Q: The target is the flagellar protein FliS from Granulicella: MTNLASLEYRRAATQQASVVGLVIALHDTLIGNLKRAADAMDRNDIATRCDQLIHGFKVITQLEAMLDRNNGGAAAVSIERFYKHVRAQMLNAQFKLDPAILRDQVRVVMEVRQAWQQVDSAPMEARRTQPNYPSAPVEILQPIETEAHTSFSCSG

The starting design is a 68-residue minibinder: MSDKELLREIVKEFARKSIFGLHMPPHFEKNEDEYAEVVREAREEGLSVEEISERVKQKNYVAMKKAI

Backbone model:
Amino acid sequence: MTNLASLEYRRAATQQASVVGLVIALHDTLIGNLKRAADAMDRNDIATRCDQLIHGFKVITQLEAMLDRNNGGAAAVSIERFYKHVRAQMLNAQFKLDPAILRDQVRVVMEVRQAWQQVDSAPMEARRTQPNYPSAPVEILQPIETEAHTSFSCSG
Amino acid sequence: MSDKELLREIVKEFARKSIFGLHMPPHFEKNEDEYAEVVREAREEGLSVEEISERVKQKNYVAMKKAI
């Protein structure tokens, strides 16, 4: 067994990591959180509902943190407005205990996830538009959340 | 119909059909000249309104990629 083949595979996977791919994965995670929270609302499972919504809020915070607000221009502003809309609807669903609001957000986030997938396949300045991020960018998945998290009140 | 007028109709329809399109009009307004050029080039190629709409969406996707 040669270490060259193993090293080549690992380097290729690291070099192919993309910011858009991470954004899509975060949307898929958020969709899962919303679906499970809605299902938990249906069965009055308070612990699961709260846990899933807390995780969903962390995901949205990470998505917002990935936007280049200073250099991303009007597109970054528009996308930020969308994420704020989703956050507002998640809060509304929590206050009303209304799973339909969460399921509506699943459809909405899926629609935008499809748009990000089109971005991933769109022609542009070829390979230059995907910065080389570290493998498994843990810091992207660990937003600074403690103060915002404790201000999120979860009730049954 | 001018290129900018056609662009505005395309954006209005995009906003009507999808929540993502609903949130993007400020981007199109801020970058109207760049998007109107896409419309102008596509019309010179003889593309249909639907094909022109796809070209506009593709430029929007490129801009989204630059926003991250």

A: Every structure and outcome here comes from comparing computed models, and none is measured.

Q: Would ordering Val62Lys with Ile68Lys give me a better binder than I have now?

A: No, a far worse one is predicted. Binder Val62 has no steady target contact, while the terminal Ile68 rests against target Val19, Val20 and Trp116. The variant cannot be placed reliably. A charge probably suits that hydrophobic patch poorly, though the two substitutions are not separated.

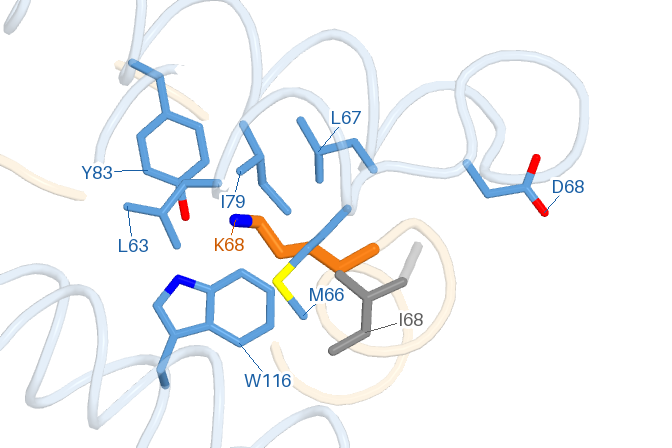
Ile68Lys overlaid on the earlier pose, with the old side chain gray, the new one orange, and target residues including Met66, Ile79 and Trp116 blue. The close-ups each come from a single predicted structure, whose polar contacts are dashed; the text goes by what most predictions agree on, which may be fewer bonds.

Q: How would His23Phe change the binder's engagement with the target?

A: It strengthens predicted engagement. In the binder's second helix, His23 makes a backbone hydrogen bond to target Ser78 and lies against Phe82 and His85. Phenylalanine keeps these contacts and adds target Arg81, so a larger, nonpolar ring seems to cover this partly aromatic surface better. This variant becomes the working design.

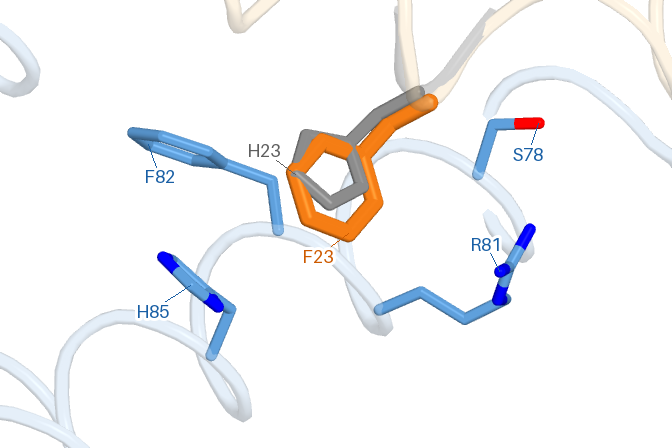
His23Phe beside target Ser78, Arg81, Phe82 and His85.

Q: Describe the change in predicted affinity resulting from Gln58Glu.

A: Predicted affinity holds steady. Neither residue at this third-helix position makes a lasting target contact. Binder His27 gains a hydrogen bond to the backbone of target Ala75 without evident benefit, and Gln58 stays.

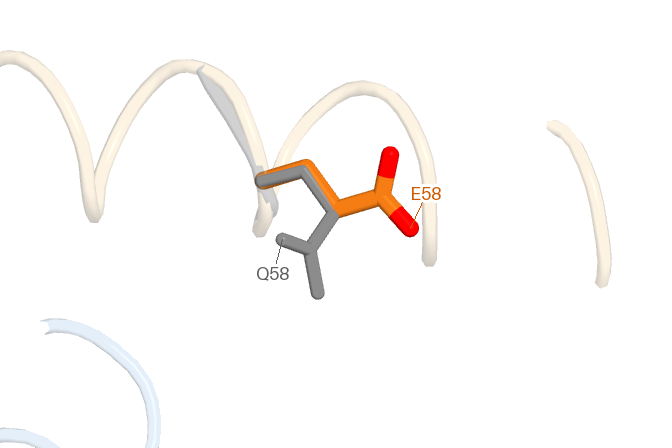
Gln58Glu, with the old binder overlaid on the new pose and no target residue close enough to draw.

Q: So if I introduce Lys66Thr and Ala67Arg, does binding go down?

A: Yes, predicted binding drops sharply. Binder Lys66 makes a backbone hydrogen bond to target Asn71, while binder Ala67 bonds backbone to backbone with target Asp68 and touches Ala76. The variant has no dependable pose. Arginine may be too large for alanine's place, but threonine could also contribute.

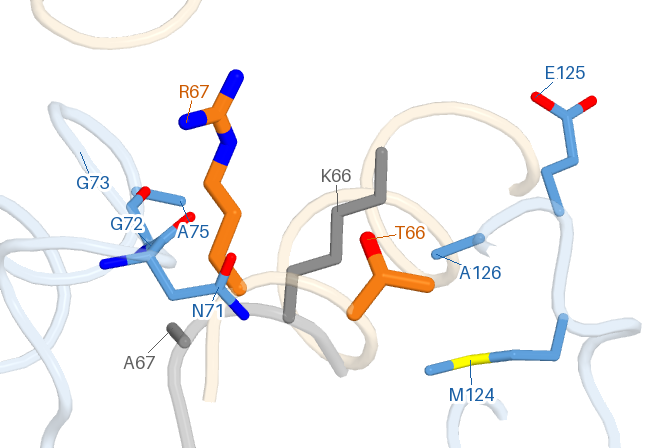
Lys66Thr and Ala67Arg overlaid on the earlier pose, near target Asn71, Gly72 and Ala75.

Q: What do Phe23Asn and Lys65Val do to binding?

A: They weaken predicted binding. They remove the binder ring that meets target Arg81, Phe82 and His85, along with the third-helix lysine that reaches target Val20 and Val119. The new contacts are uncertain. Shorter side chains may cover either patch less well.

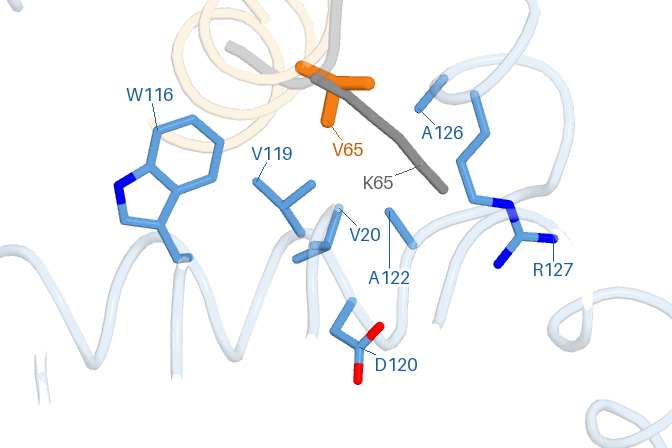
Lys65Val near target Val20, Trp116 and Val119.

Q: Claim: the Ala67Ile variant is a better binder than the working design. Agree or disagree?

A: Disagree; it is predicted to bind far worse. Binder Ala67 sits at the end of the third helix, close against target Asp68 and Ala76, and with isoleucine no convincing arrangement emerges. This lone substitution suggests there is little room for a bulky side chain.

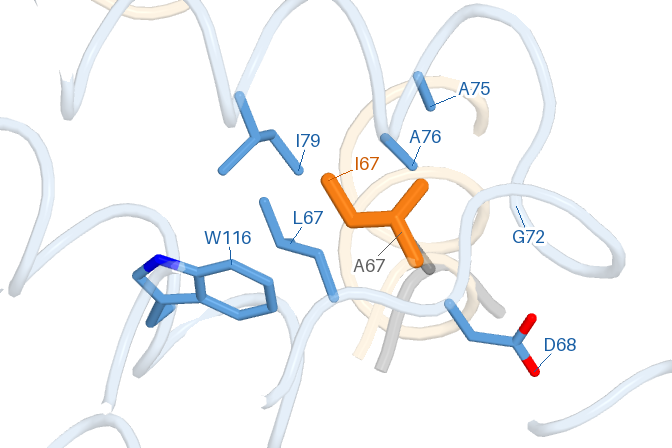
Ala67Ile overlaid on the earlier pose, among target Asp68, Ala75, Ala76 and Trp116.

Q: Would ordering Ala63Pro give me a better binder?

A: No, expect a much worse one. Binder Ala63 only grazes target Ala75, so there is little direct contact to lose, yet the variant's placement is unresolved. Proline lacks the backbone hydrogen a helix needs and probably distorts the stretch carrying binder Met64 and Ala67.

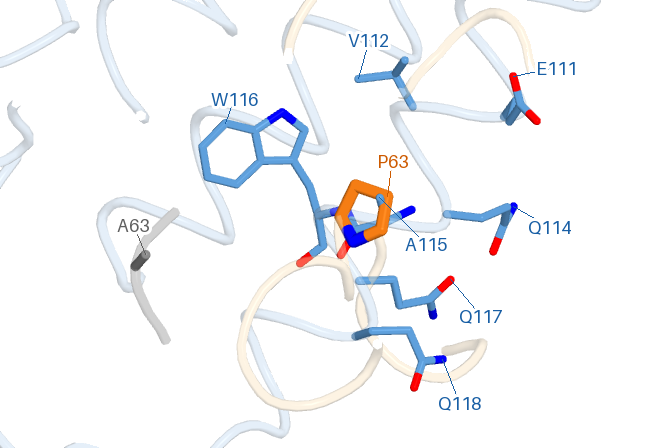
Ala63Pro overlaid on the earlier pose, with target Val112, Ala115 and Trp116.

Q: How would Pro26Asp change engagement with the target?

A: It leaves modelled engagement about unchanged. Pro26, in the binder's second helix, brushes target Ser78 and Arg81, and aspartate forms a salt bridge with that arginine. The cost of pulling both charges away from water may offset their attraction. The working design keeps proline.

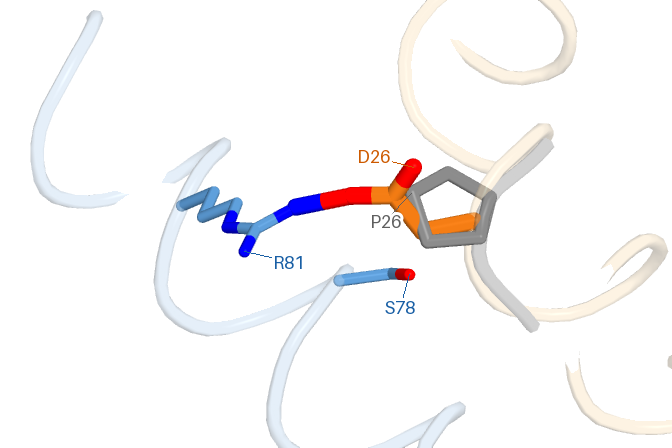
Pro26Asp beside target Ser78 and Arg81.

Q: Describe the change in predicted affinity from Lys65Asn with Lys66Met.

A: Predicted affinity stays about level. Binder Asn65 keeps lysine's contact with target Val119 but loses Val20. Binder Met66 gives up the backbone hydrogen bond to target Asn71 and only skims Asn71 and Gly72, while binder Ala67 gains contact with target Ala75. Neither lysine appears essential, but the pair is not carried forward.

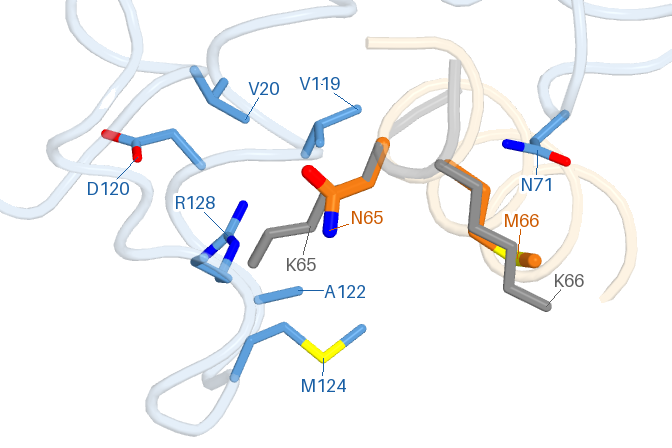
Lys65Asn and Lys66Met near target Val20, Asn71 and Val119.

Q: So if I introduce Ala67Val, does binding go down?

A: Yes, it drops in the prediction. Valine keeps the backbone bond to target Asp68 and the contact with Ala76, and adds Ala75 and Trp116. Binder Lys66 gains a backbone bond with target Gly72, while binder Lys65 loses target Val20. The contacts alone do not explain the decline. Crowding, or the poor helix preference of a side chain branched near the backbone, would fit both this result and isoleucine's.

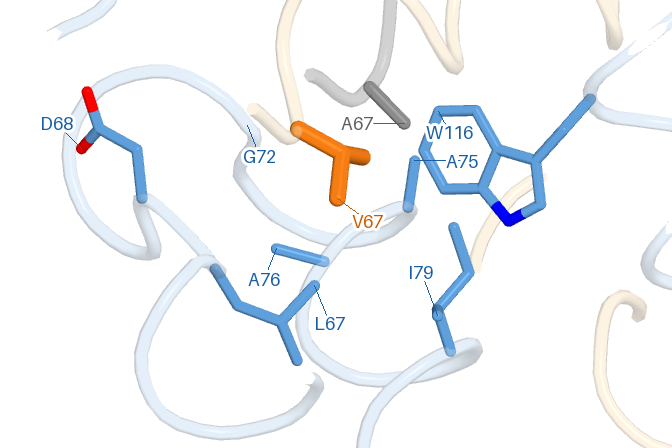
Ala67Val among target Asp68, Ala75, Ala76 and Trp116.

Q: What do Ile19His and Ala67Arg do to binding?

A: They greatly weaken predicted binding. Ile19, in the binder's second helix, touches target Val108 and makes a backbone hydrogen bond to Glu111. The variant yields no trustworthy pose. Arginine may again crowd the site by target Ala76, and the more polar histidine may suit Val108 poorly, but their shares are unknown.

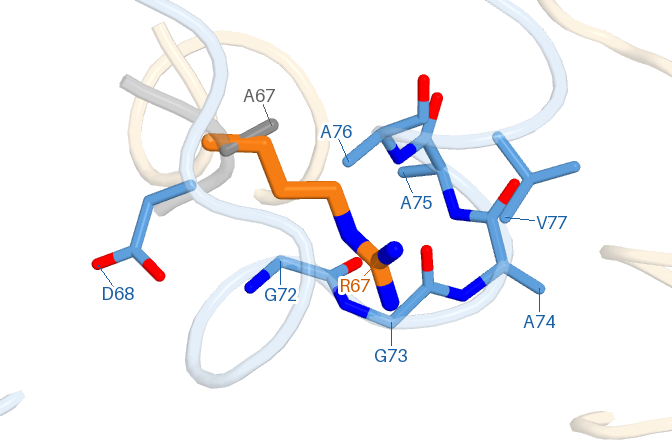
Ala67Arg overlaid on the earlier pose, near target Asp68, Gly72, Ala75 and Ala76.

Q: Claim: the Ile68Tyr variant binds better than the working design. Agree or disagree?

A: Disagree; its predicted binding is far worse. Binder Ile68 nestles among target Val19, Val20, Val23 and Trp116, and the tyrosine variant cannot be positioned with confidence. Together with the earlier variant containing lysine here, this suggests the patch prefers a compact aliphatic group to a longer one with a polar tip.

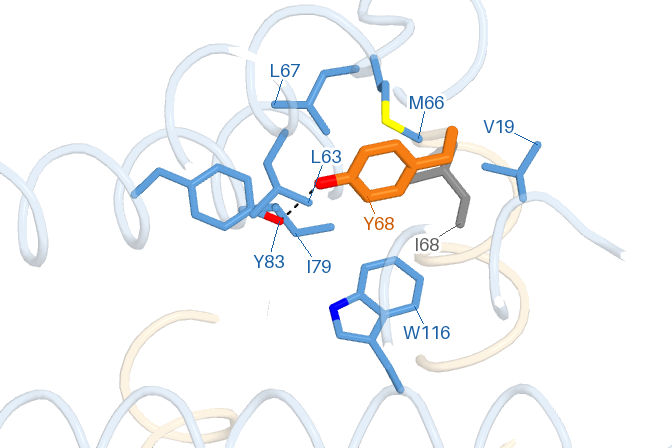
Ile68Tyr near target Val19, Met66, Ile79 and Trp116.

Q: Would ordering Phe20Leu with Met64Ile give me a better binder?

A: No, it is modelled as far worse. Binder Phe20 meets target Ile79 and Val112 from the second helix, while binder Met64 meets target Ile79, Ala115, Trp116 and Val119 from the third. No reliable contacts can be read for the variant. Both replacements remain hydrophobic, so shape probably matters at one or both positions.

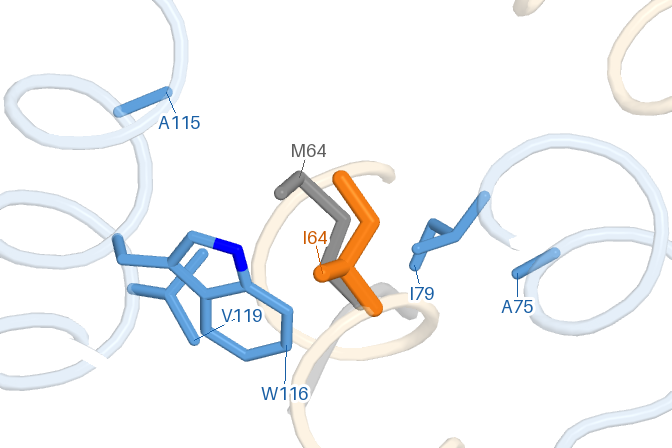
Met64Ile among target Ile79, Ala115, Trp116 and Val119.

Q: How would Asn60Leu with Lys65Arg change engagement?

A: They greatly strengthen predicted engagement. Binder Lys65 touches target Val20 and Val119, whereas arginine lies against Val119 and Met124 and hydrogen bonds to the Val119 backbone. Binder position 60 has no steady target contact either way, though leucine may stabilize the third helix. Neither substitution can take sole credit, and both join Phe23 in the working design.

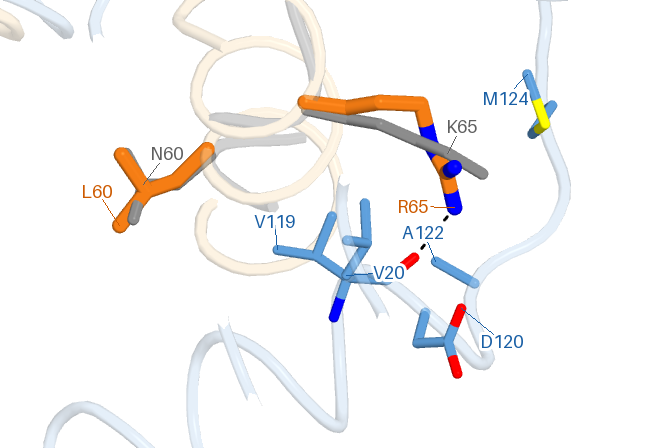
Asn60Leu and Lys65Arg, with target Val20, Val119 and Met124.

Q: Describe the change in predicted affinity resulting from Gly21Met.

A: Predicted affinity rises substantially. Neither residue at this second-helix position holds a target contact. Elsewhere, binder Ser18 gains a hydrogen bond to target Glu111, and binder Met64 loses contact with target Ala115. These shifts hardly explain so large a gain; replacing flexible glycine may steady the helix bearing binder Phe20 and Phe23. The working design takes on Met21.

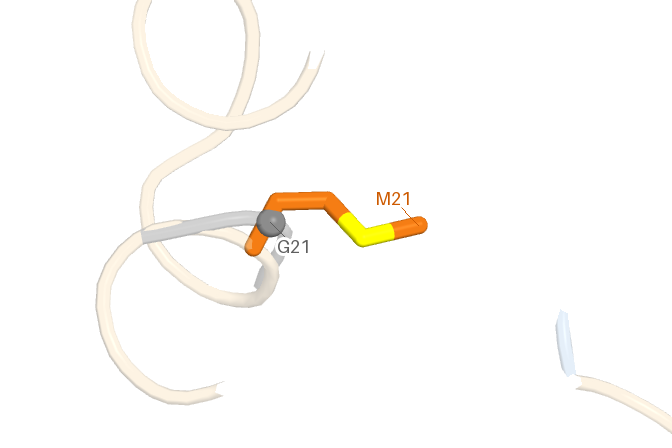
Gly21Met, with no target residue near enough to draw.

Q: So if I introduce Val38Ala, does binding go down?

A: No, it is predicted to hold steady. This position in the binder's second helix has no consistent target contact with either side chain, which fits the lack of effect. Val38 stays.

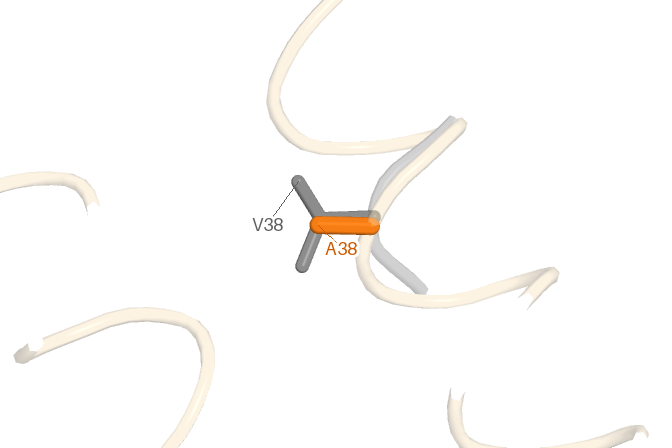
Val38Ala, with no target residue within drawing range.

Q: What do Lys30Glu and Leu60Asn do to binding?

A: They weaken computed binding. Binder position 30, in the second helix, touches target Ala74 before and after, and binder position 60 still has no steady partner, so the contacts offer no explanation. Losing a helix-friendly leucine would fit the earlier gain, but the charge reversal may also matter. Lys30 and Leu60 remain.

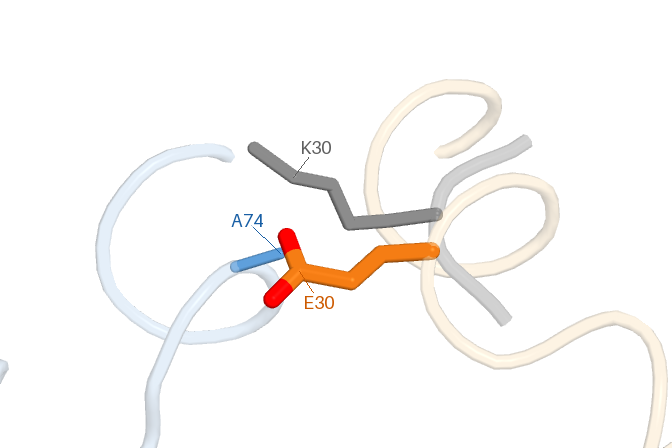
Lys30Glu beside target Ala74.

Q: Claim: the Gln58Asp variant is a better binder than the working design. Agree or disagree?

A: Disagree; it is predicted to be about equal. Binder Gln58 now makes glancing contact with target Ala122, which aspartate loses at no apparent cost. As with glutamate, an acid here makes little difference, and glutamine stays.

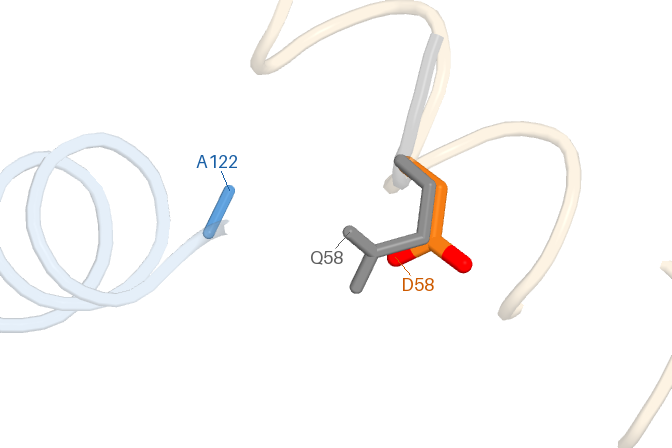
Gln58Asp near target Ala122.

Q: Which design comes out best overall?

A: The one carrying Gly21Met, His23Phe, Asn60Leu and Lys65Arg. It is predicted to bind far better than the start, with a confidently modelled interface.

Its sequence is: MSDKELLREIVKEFARKSIFMLFMPPHFEKNEDEYAEVVREAREEGLSVEEISERVKQKLYVAMRKAI

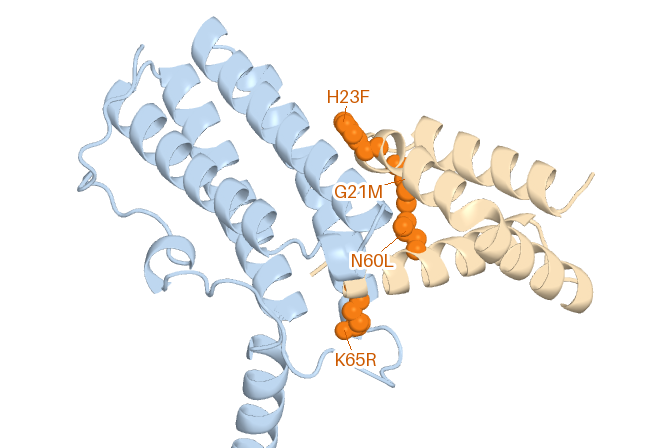
The whole final complex, with the target pale blue, the binder pale orange, and side chains that differ from the start as orange spheres.

Q: What does this target want from a binder?

A: The predictions favor closely fitted hydrophobic side chains presented by two helices and the chain's end. On the second helix, they favor an aromatic Phe23 against target Arg81, Phe82 and His85. Nearby, binder Phe20 covers target Ile79, Phe82 and Val112, and binder Ile19 meets target Val108.

On the third helix, binder Tyr61 lies along target Ala115, Gln118 and Val119, although no variant tests it, and flexible Met64 reaches target Ile79, Trp116 and Val119. The models prefer a small Ala67 beside target Asp68 and Ala76, and an aliphatic Ile68 against target Val19, Val20, Val23 and Trp116. They also favor binder Arg65, bonded to the backbone of target Val119, in combination with Leu60. Both Leu60 and Met21 lack steady target contacts and may help by supporting the binder's helices.

The predictions argue against bulk at binder position 67, proline at 63, tyrosine or probably a charge at 68, and reshaping Phe20 and Met64 together. Acids at 26 or 58 bring no predicted gain, even where a new salt bridge forms.